Mutational analysis of a minibinder against a Microbacteriaceae helix-turn-helix protein

Target sequence: MRSSPIRDAATLGLVLRHARIQRGLTQTDLAEILDVHQSYIAGMEAGKSVKAVERLLEMARETGVTIIAEVDDDPVSGPRGNR

Starting binder sequence: HEEEEEQLLPALLVVAQIIVVAIALLEEGGLEIIALDIEVEEEEDEEEGEIEIIIRIIIRIRSRGGRILNILLRIRVRIDPDGHATIFVRLRIQ

Computed backbone of the complex, before any changes:
């Protein structure tokens, strides 16, 4: 399990990219799963800033709340043994 | 304790905003929200006086091609005895 504090849109984008790669998916693969344009995925991973994300991060900062994204990234050592 | 309870409301407001962000991002991608289901699971007792709440959110979406998907968010809110709140977010597509 990898945990990343999220303090800006760029970090959120990198975490999303990492999570996709850990699943073995291309941007096109993920876009097909979600039925969205691949450019939408690319923009989010590049840190495209949306007002809703900016407001969330500002609220967390003002209230002293830490937001951590959890990504499953330990495929060879998981508790289920099938690696 | 009182510091933990004072921080609970701000933490829950941040959780609500995370849900708002998730909806906004899905709609920006062209996905239609057709249902939202929120369950607050049992608080886990922490021996060190921490507060821990698990919130599970299921967002049912319709793609432009008519396909139905579920976005599952598992949010764990932890508040330390000194009042610091940490929100852990895990996402799954189903």
């Amino acid at each position: 399990m990898r945990s990343s504090p999220i303090r800006d849109a760029a970090t959120l984008g990198l975490v999303l990219r990492h999570a996709r790669i850990q699943r073995g998916l291309t941007q096109t693969d993920l876009a097909e799963i979600l039925d969205v344009h691949q450019s939408y995925i690319a923009g989010m991973e590049a840190g495209k800033s949306v007002k809703a994300v900016e407001r969330l991060l500002e609220m967390a900062r003002e209230t002293g709340v830490t937001i951590i994204a959890e990504v499953d990234d330990d495929p060879v050592s998981g508790p289920r043994g099938n690696r | 304790h009182e510091e933990e309870e004072e921080q609970l409301l701000p933490a829950l407001l941040v959780v609500a905003q995370i849900i708002v962000v998730a909806i906004a991002l899905l709609e920006e991608g062209g996905l239609e929200i057709i249902a939202l289901d929120i369950e607050v699971e049992e608080e886990e007792d922490e021996e060190e006086g921490e507060i821990e709440i698990i919130i599970r959110i299921i967002i049912r979406i319709r793609s432009r091609g008519g396909r139905i998907l579920n976005i599952l968010l598992r949010i764990r809110v932890r508040i330390d005895p000194d009042g610091h709140a940490t929100i852990f977010v895990r996402l799954r597509i189903q």

The target was a helix-turn-helix protein from Microbacteriaceae, and the 94-residue binder met it in three regions. Binder helix 1 lay on a largely hydrophobic surface that included target Val53, Leu56 and Met59. Binder strand 4 paired with the target strand from Thr66 to Glu70. Binder strands 2 and 3 and nearby loops contacted target Glu32 to Val36.

All structures and binding outcomes were computed, and none was measured in the laboratory. Each variant was made from the best design so far, termed the baseline, and compared with it. Residues belong to the binder unless assigned to the target.

(1) With Gln17Val/Arg67Lys/Phe88Tyr present, the binder's predicted hold on the target loosened. Val17 in helix 1 kept the contact with target Leu56 and added Met59. Lys67 in strand 3 preserved the hydrogen bonds to the backbone of target Glu32 and Ile33, and Tyr88 in strand 4 still lay against target Ile68 and Glu70. Elsewhere, Glu28 lost its packing with target Tyr40, and Ala85 with target Val65. No single mutation could be blamed, and the starting design remained the baseline.

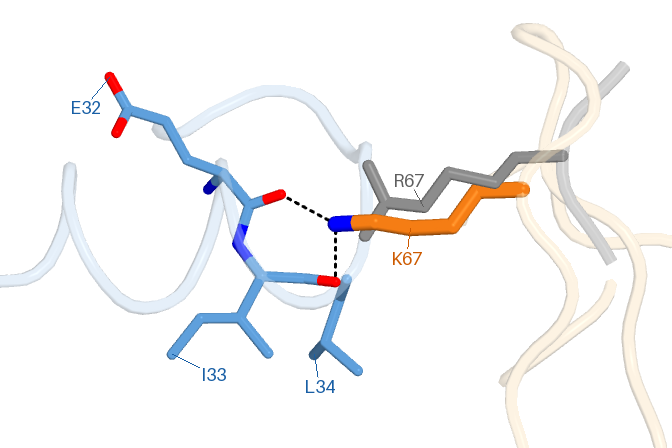
Arg67Lys beside target Glu32, Ile33 and Leu34, with the old side chain gray, the new one orange and target residues blue, as in all close-ups. In every panel, a dashed line is a polar contact in that particular model; the discussion ignores those that don't recur across predictions.

(2) Ile87Asn greatly reduced predicted target engagement. Ile87 in strand 4 had rested against target Val65 while its backbone hydrogen-bonded to target Thr66 and Ile68. The variant could not be placed reliably on the target. A polar amide was probably costly to bury here, and asparagine also favors strands less than isoleucine does. It was discarded.

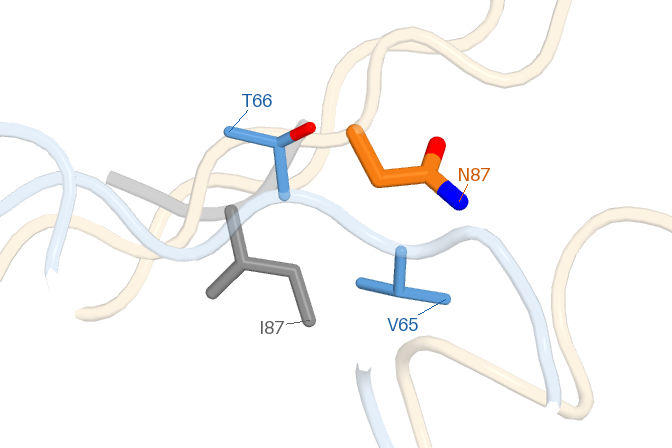
Ile87Asn, overlaid on the baseline pose, near target Val65 and Thr66.

(3) For predicted binding, His84Asn was neutral. His84 in strand 4 had hydrogen-bonded to target Thr66, whereas Asn84 made no persistent contact, and Ala85 lost its packing with target Val65. Those interactions appeared to contribute little. The baseline was unchanged.

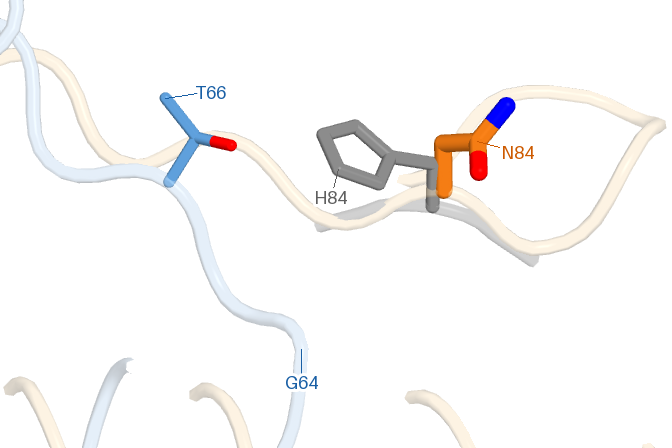
His84Asn near target Gly64 and Thr66.

(4) Gly65Arg/Arg67Lys improved predicted binding. Gly65, in the loop between strands 2 and 3, had offered target Asp35 only a backbone hydrogen bond. Arg65 kept it and added packing and a salt bridge. Lys67 bonded to the backbone of target Ile33 but no longer Glu32, and Ala85 lost contact with target Val65. Charge pairing was a plausible source of the gain, although the mutations were not separated. This variant became the baseline.

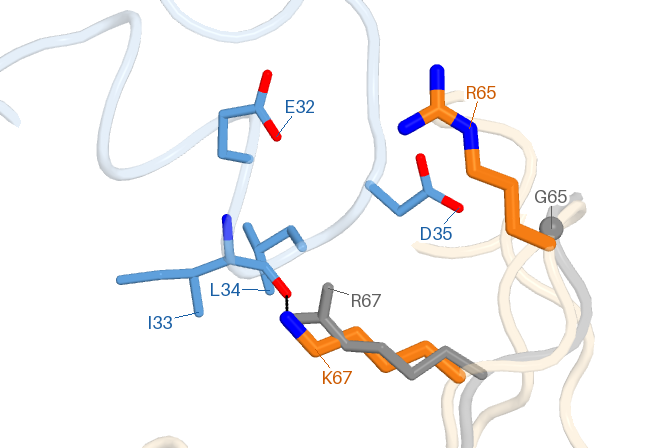
Gly65Arg and Arg67Lys beside target Glu32 to Asp35.

(5) Once Leu91Ala was introduced, the modelled hold on the target tightened. Leu91 in strand 4 had only grazed target Arg23, and Ala91 had no consistent partner, so the contacts did not explain the gain. The mutation was carried into the baseline.

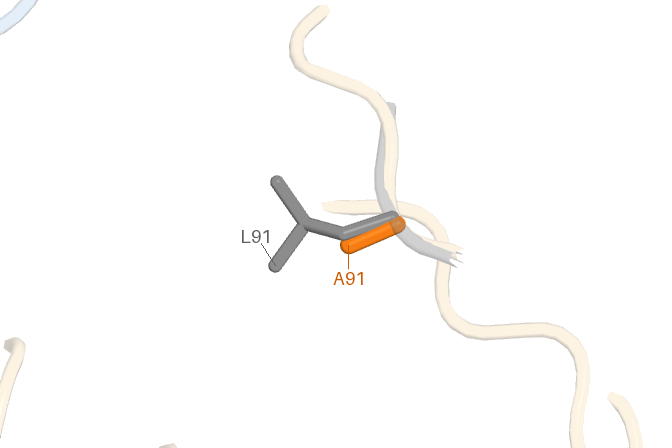
Leu91Ala, with no target residue close enough to draw.

(6) Relative to the baseline, Arg65Glu reduced computed engagement. The loop residue gave up its packing and salt bridge with target Asp35. Glu65 made a backbone hydrogen bond but placed one carboxylate close to another, and the resulting repulsion probably accounted for the decline. Arg65 was retained.

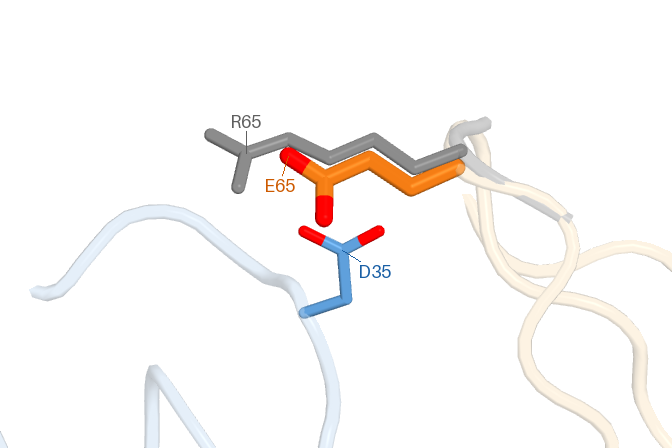
Arg65Glu beside target Asp35.

(7) Pro10Asn/Gln17Ala/Leu69Arg was neutral for predicted binding. In helix 1, Asn10 touched target Thr63 as proline had, while the shorter Ala17 kept target Met59 but lost Leu56. In strand 3, Arg69 exchanged packing with target Leu34 for a hydrogen bond to the target Ile33 backbone. Lys67 lost its own bond to that residue, and Arg90 lost a salt bridge to target Asp72. The changes were either minor or mutually compensating, and none was kept.

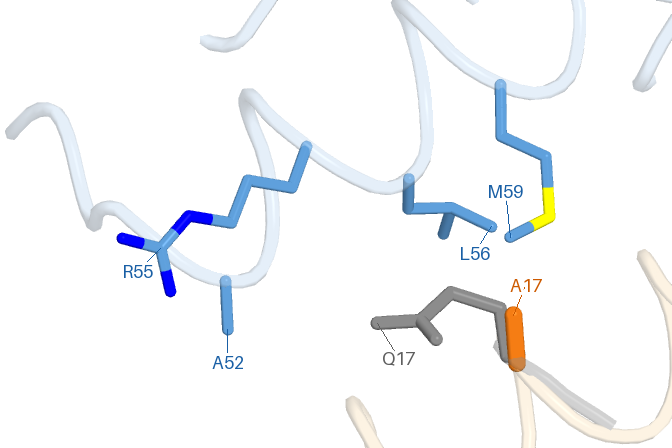
Gln17Ala near target Ala52, Arg55, Leu56 and Met59.

(8) Pro10Asn alone left predicted binding essentially unaffected. Both side chains lay against target Thr63, suggesting that this helix 1 contact did not require the proline ring. The baseline kept Pro10.

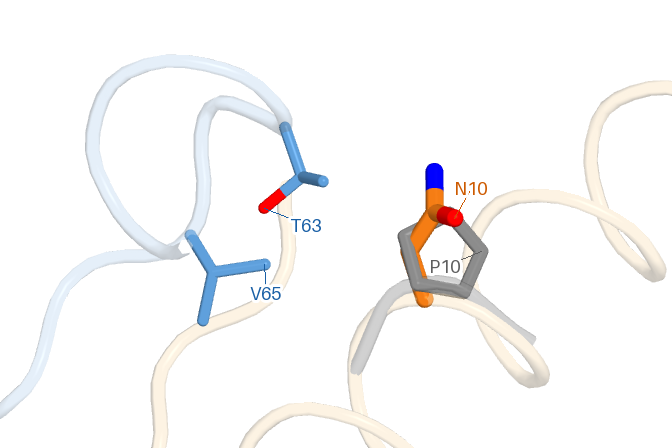
Pro10Asn near target Thr63 and Val65.

(9) With Arg65Ser/Arg92Gly in place, the predicted hold stayed about the same. Ser65 replaced the packing and salt bridge at target Asp35 with a hydrogen bond. Position 92 in strand 4 traded a marginal contact with target Asp72 for one with Arg23. Gln17 gained a hydrogen bond to the target Ala52 backbone and the Ala91 backbone gained one to target Arg23, while Arg90 lost its salt bridge to target Asp72. A positive charge at position 65 thus seemed dispensable in this combination, which was not adopted.

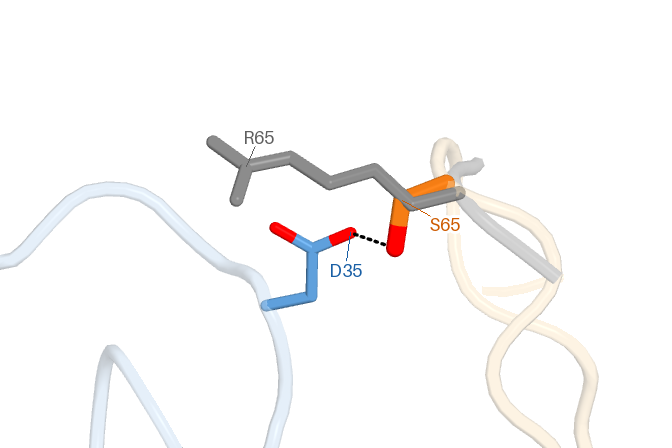
Arg65Ser beside target Asp35.

(10) Phe88Leu lowered modelled target engagement. Leucine touched the same target residues, Ile68 and Glu70, but Thr86 lost its packing with target Thr66, and a new salt bridge from Arg74 to target Glu70 did not compensate. A broad aromatic ring may have covered this face of the paired strands better. Phe88 was retained.

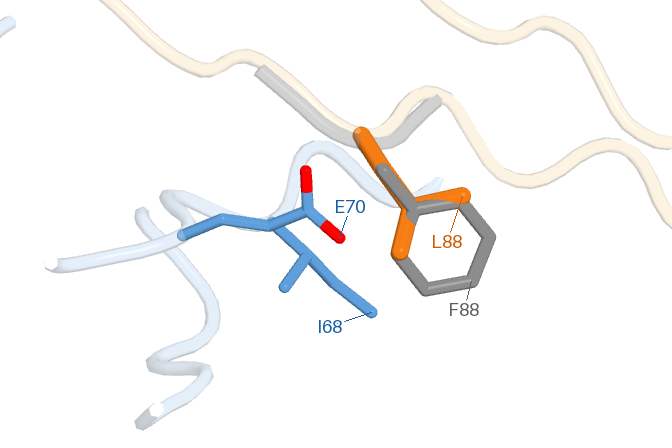
Phe88Leu against target Ile68 and Glu70.

(11) For predicted binding, Glu28Gln/Ala85Leu/Phe88Tyr was beneficial. Gln28 in helix 1 stayed against target Tyr40, and Tyr88 against target Ile68 and Glu70. Leu85 in strand 4 kept the backbone pairing with target Thr66 and reached target Val65, which Ala85 no longer touched in the baseline. This hydrophobic contact offered a likely explanation, but no variant isolated it. All three mutations entered the baseline.

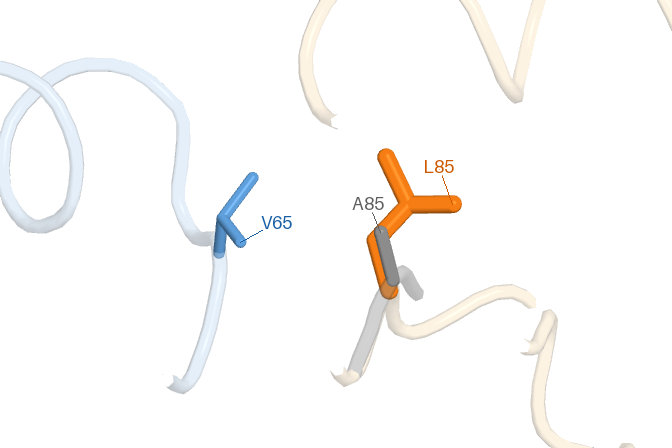
Ala85Leu beside target Val65.

(12) Ala24Ile/Leu25Glu gave poorer predicted binding. In helix 1, Ala24 had only brushed target Ala52, whereas Ile24 packed against target Val50, as did Gln28. Glu25 kept leucine's contacts with target Tyr40 and Val50, added target Met44 and Ser49, and hydrogen-bonded to the Val50 backbone. The cost of burying a carboxylate in largely nonpolar surroundings may have outweighed the extra contacts, although Ile24 could also have contributed. The pair was discarded.

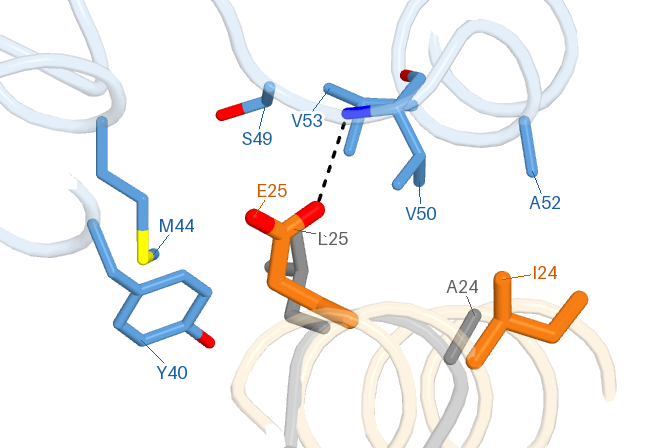
Ala24Ile and Leu25Glu near target Tyr40, Met44, Ser49, Val50, Ala52 and Val53.

(13) When Ser63Asn/Thr86Gly was present, the computed hold loosened. Asn63 in strand 2 still touched target Asp35 but lacked serine's hydrogen bond. Gly86 in strand 4 gave up threonine's packing with target Ile68, leaving only slight contact. Arg64 gained a salt bridge and a hydrogen bond with target Asp35, but Lys67 lost its bonds to the target backbone and His84 its bond to target Thr66. Either region could have caused the decline, and the baseline stood.

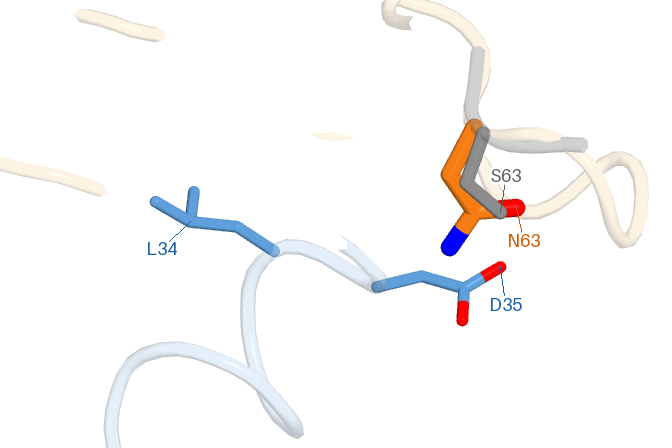
Ser63Asn near target Leu34 and Asp35.

(14) Pro10Gln/Leu31His sharply reduced predicted engagement. Gln10 retained only marginal contact with target Thr63. In the loop after helix 1, His31 replaced leucine's packing against target Val36 with a hydrogen bond to the target Leu34 backbone. That bond may have been a poor substitute for nonpolar contact, but the two effects were not resolved. Neither mutation was kept.

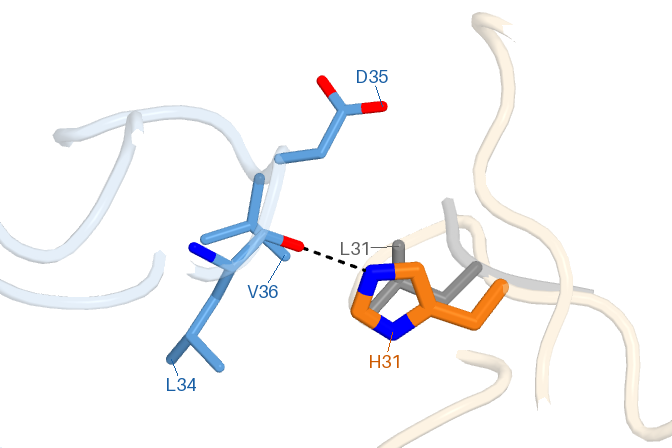
Leu31His near target Leu34, Asp35 and Val36.

(15) Leu25Val/Arg65Leu/Ile87Ala was strongly detrimental to predicted binding. Val25 no longer reached target Val50, Leu65 touched target Asp35 without a salt bridge, and Ala87 lost target Val65. The backbone hydrogen bonds at positions 25 and 87 survived, but Val14 lost its packing with target Met59 and Ile67. The combined result suggested that backbone bonding could not make up for lost hydrophobic bulk. The variant was discarded.

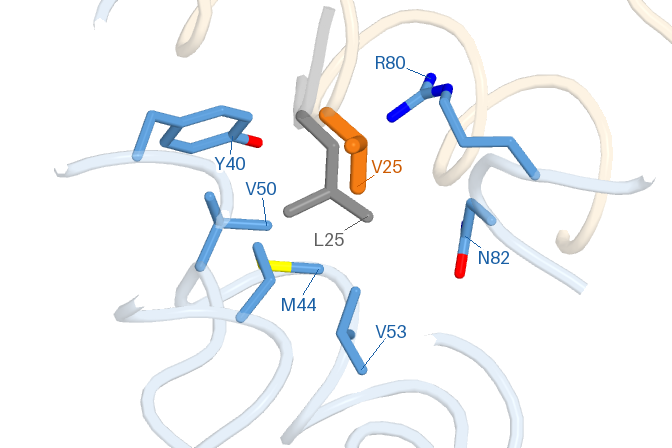
Leu25Val near target Tyr40, Met44, Val50 and Val53.

(16) Ile53Val had no appreciable effect on predicted binding. Neither residue at this strand 2 position made lasting contact with the target, and both are β-branched and suited to strands. The baseline was unchanged.

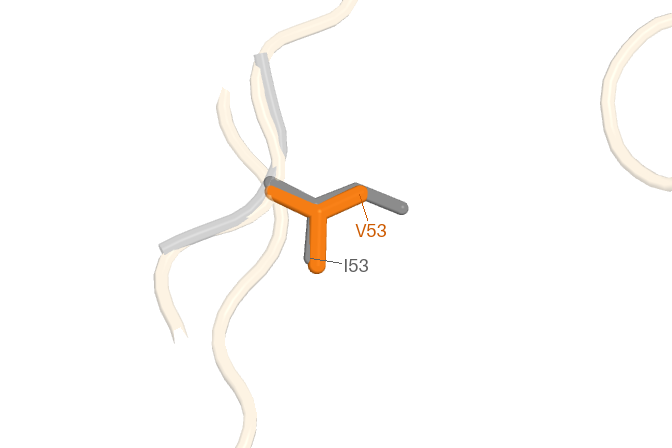
Ile53Val, with no target residue within drawing range.

(17) With Leu25Pro/Leu85Pro present, the predicted hold loosened greatly. Leu25 had contacted target Tyr40 and Val50, and Leu85 target Val65 and Thr66, but the variant yielded no dependable binding mode. Proline lacks an amide hydrogen and restricts the backbone, so it may have disturbed helix 1, the strand pairing or both. Both leucines were retained.

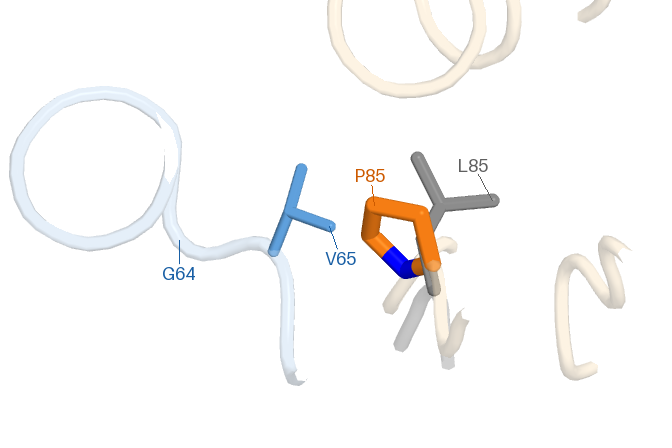
Leu85Pro near target Gly64 and Val65.

(18) Modelled engagement with Ala24Tyr/Leu69Ile was comparable to the baseline. Unlike alanine, Tyr24 packed against target Val50 and Ala52, while Ile69 preserved the contact with target Leu34. Val14 also gained target Ala60. The added contacts brought no evident benefit, and the pair was not adopted.

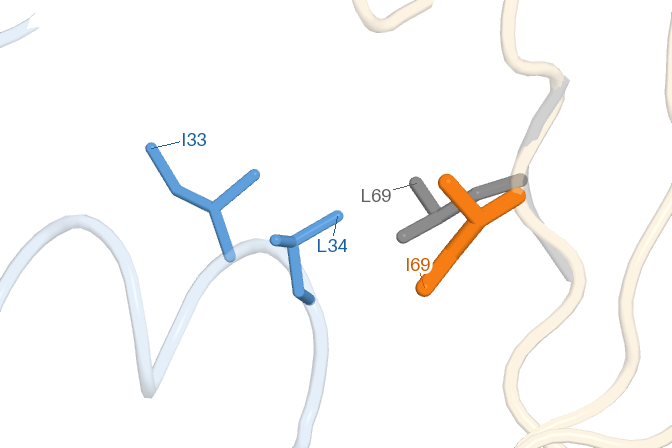
Leu69Ile beside target Ile33 and Leu34.

(19) For predicted binding, Leu13Gln/Leu31Phe/Arg76Ile was highly detrimental. Position 13 in helix 1 remained at the fringe of target Met59, and Phe31 contacted target Leu34 as well as Val36. Ile76 in strand 3 lost arginine's salt bridge to target Glu70, and Lys67 lost its bond to the target Glu32 backbone. The lost polar contacts or the bulkier ring could have been responsible. The baseline was retained.

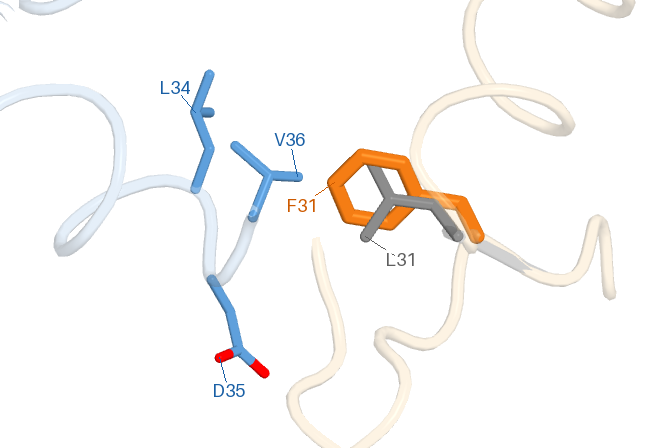
Leu31Phe near target Leu34, Asp35 and Val36.

The best design overall was variant 11, which carried Glu28Gln/Gly65Arg/Arg67Lys/Ala85Leu/Phe88Tyr/Leu91Ala. Its interface was modelled with confidence, and its predicted binding was far better than that of the starting design.

Final binder sequence: HEEEEEQLLPALLVVAQIIVVAIALLEQGGLEIIALDIEVEEEEDEEEGEIEIIIRIIIRIRSRRGKILNILLRIRVRIDPDGHLTIYVRARIQ

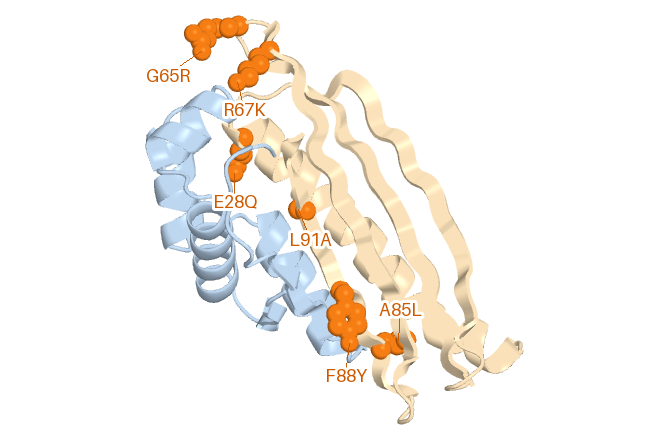
The final complex, with the target pale blue, the binder pale orange and side chains that differ from the start shown as orange spheres.

The predictions favored a binder whose strand 4 paired with target Thr66, Ile68 and Glu70 through the backbone of positions 85, 87 and 89, with sizeable hydrophobic side chains at 85 and 87 covering target Val65 and an aromatic ring at 88. Single mutations supported Ile87 over asparagine and Phe88 over leucine, and also favored alanine over leucine at 91, for no evident reason. Along helix 1, the best model placed nonpolar Val14, Ile18, Val21 and Leu25 on the target's hydrophobic surface, although only position 25 of these was varied. Near target Asp35, the predictions favored arginine at 65 and tolerated serine in one combination.

The clearest features to avoid were a polar amide at 87 and a negative charge at 65. Predicted binding also fell in every variant that replaced Leu25, Leu31, Ser63, Arg76 or Thr86, or put proline at 85, although each of those carried other mutations. Additional contacts alone did not ensure a predicted gain, and the models generally favored nonpolar side chains against the target's nonpolar patches and basic or hydrogen-bonding ones beside its carboxylates.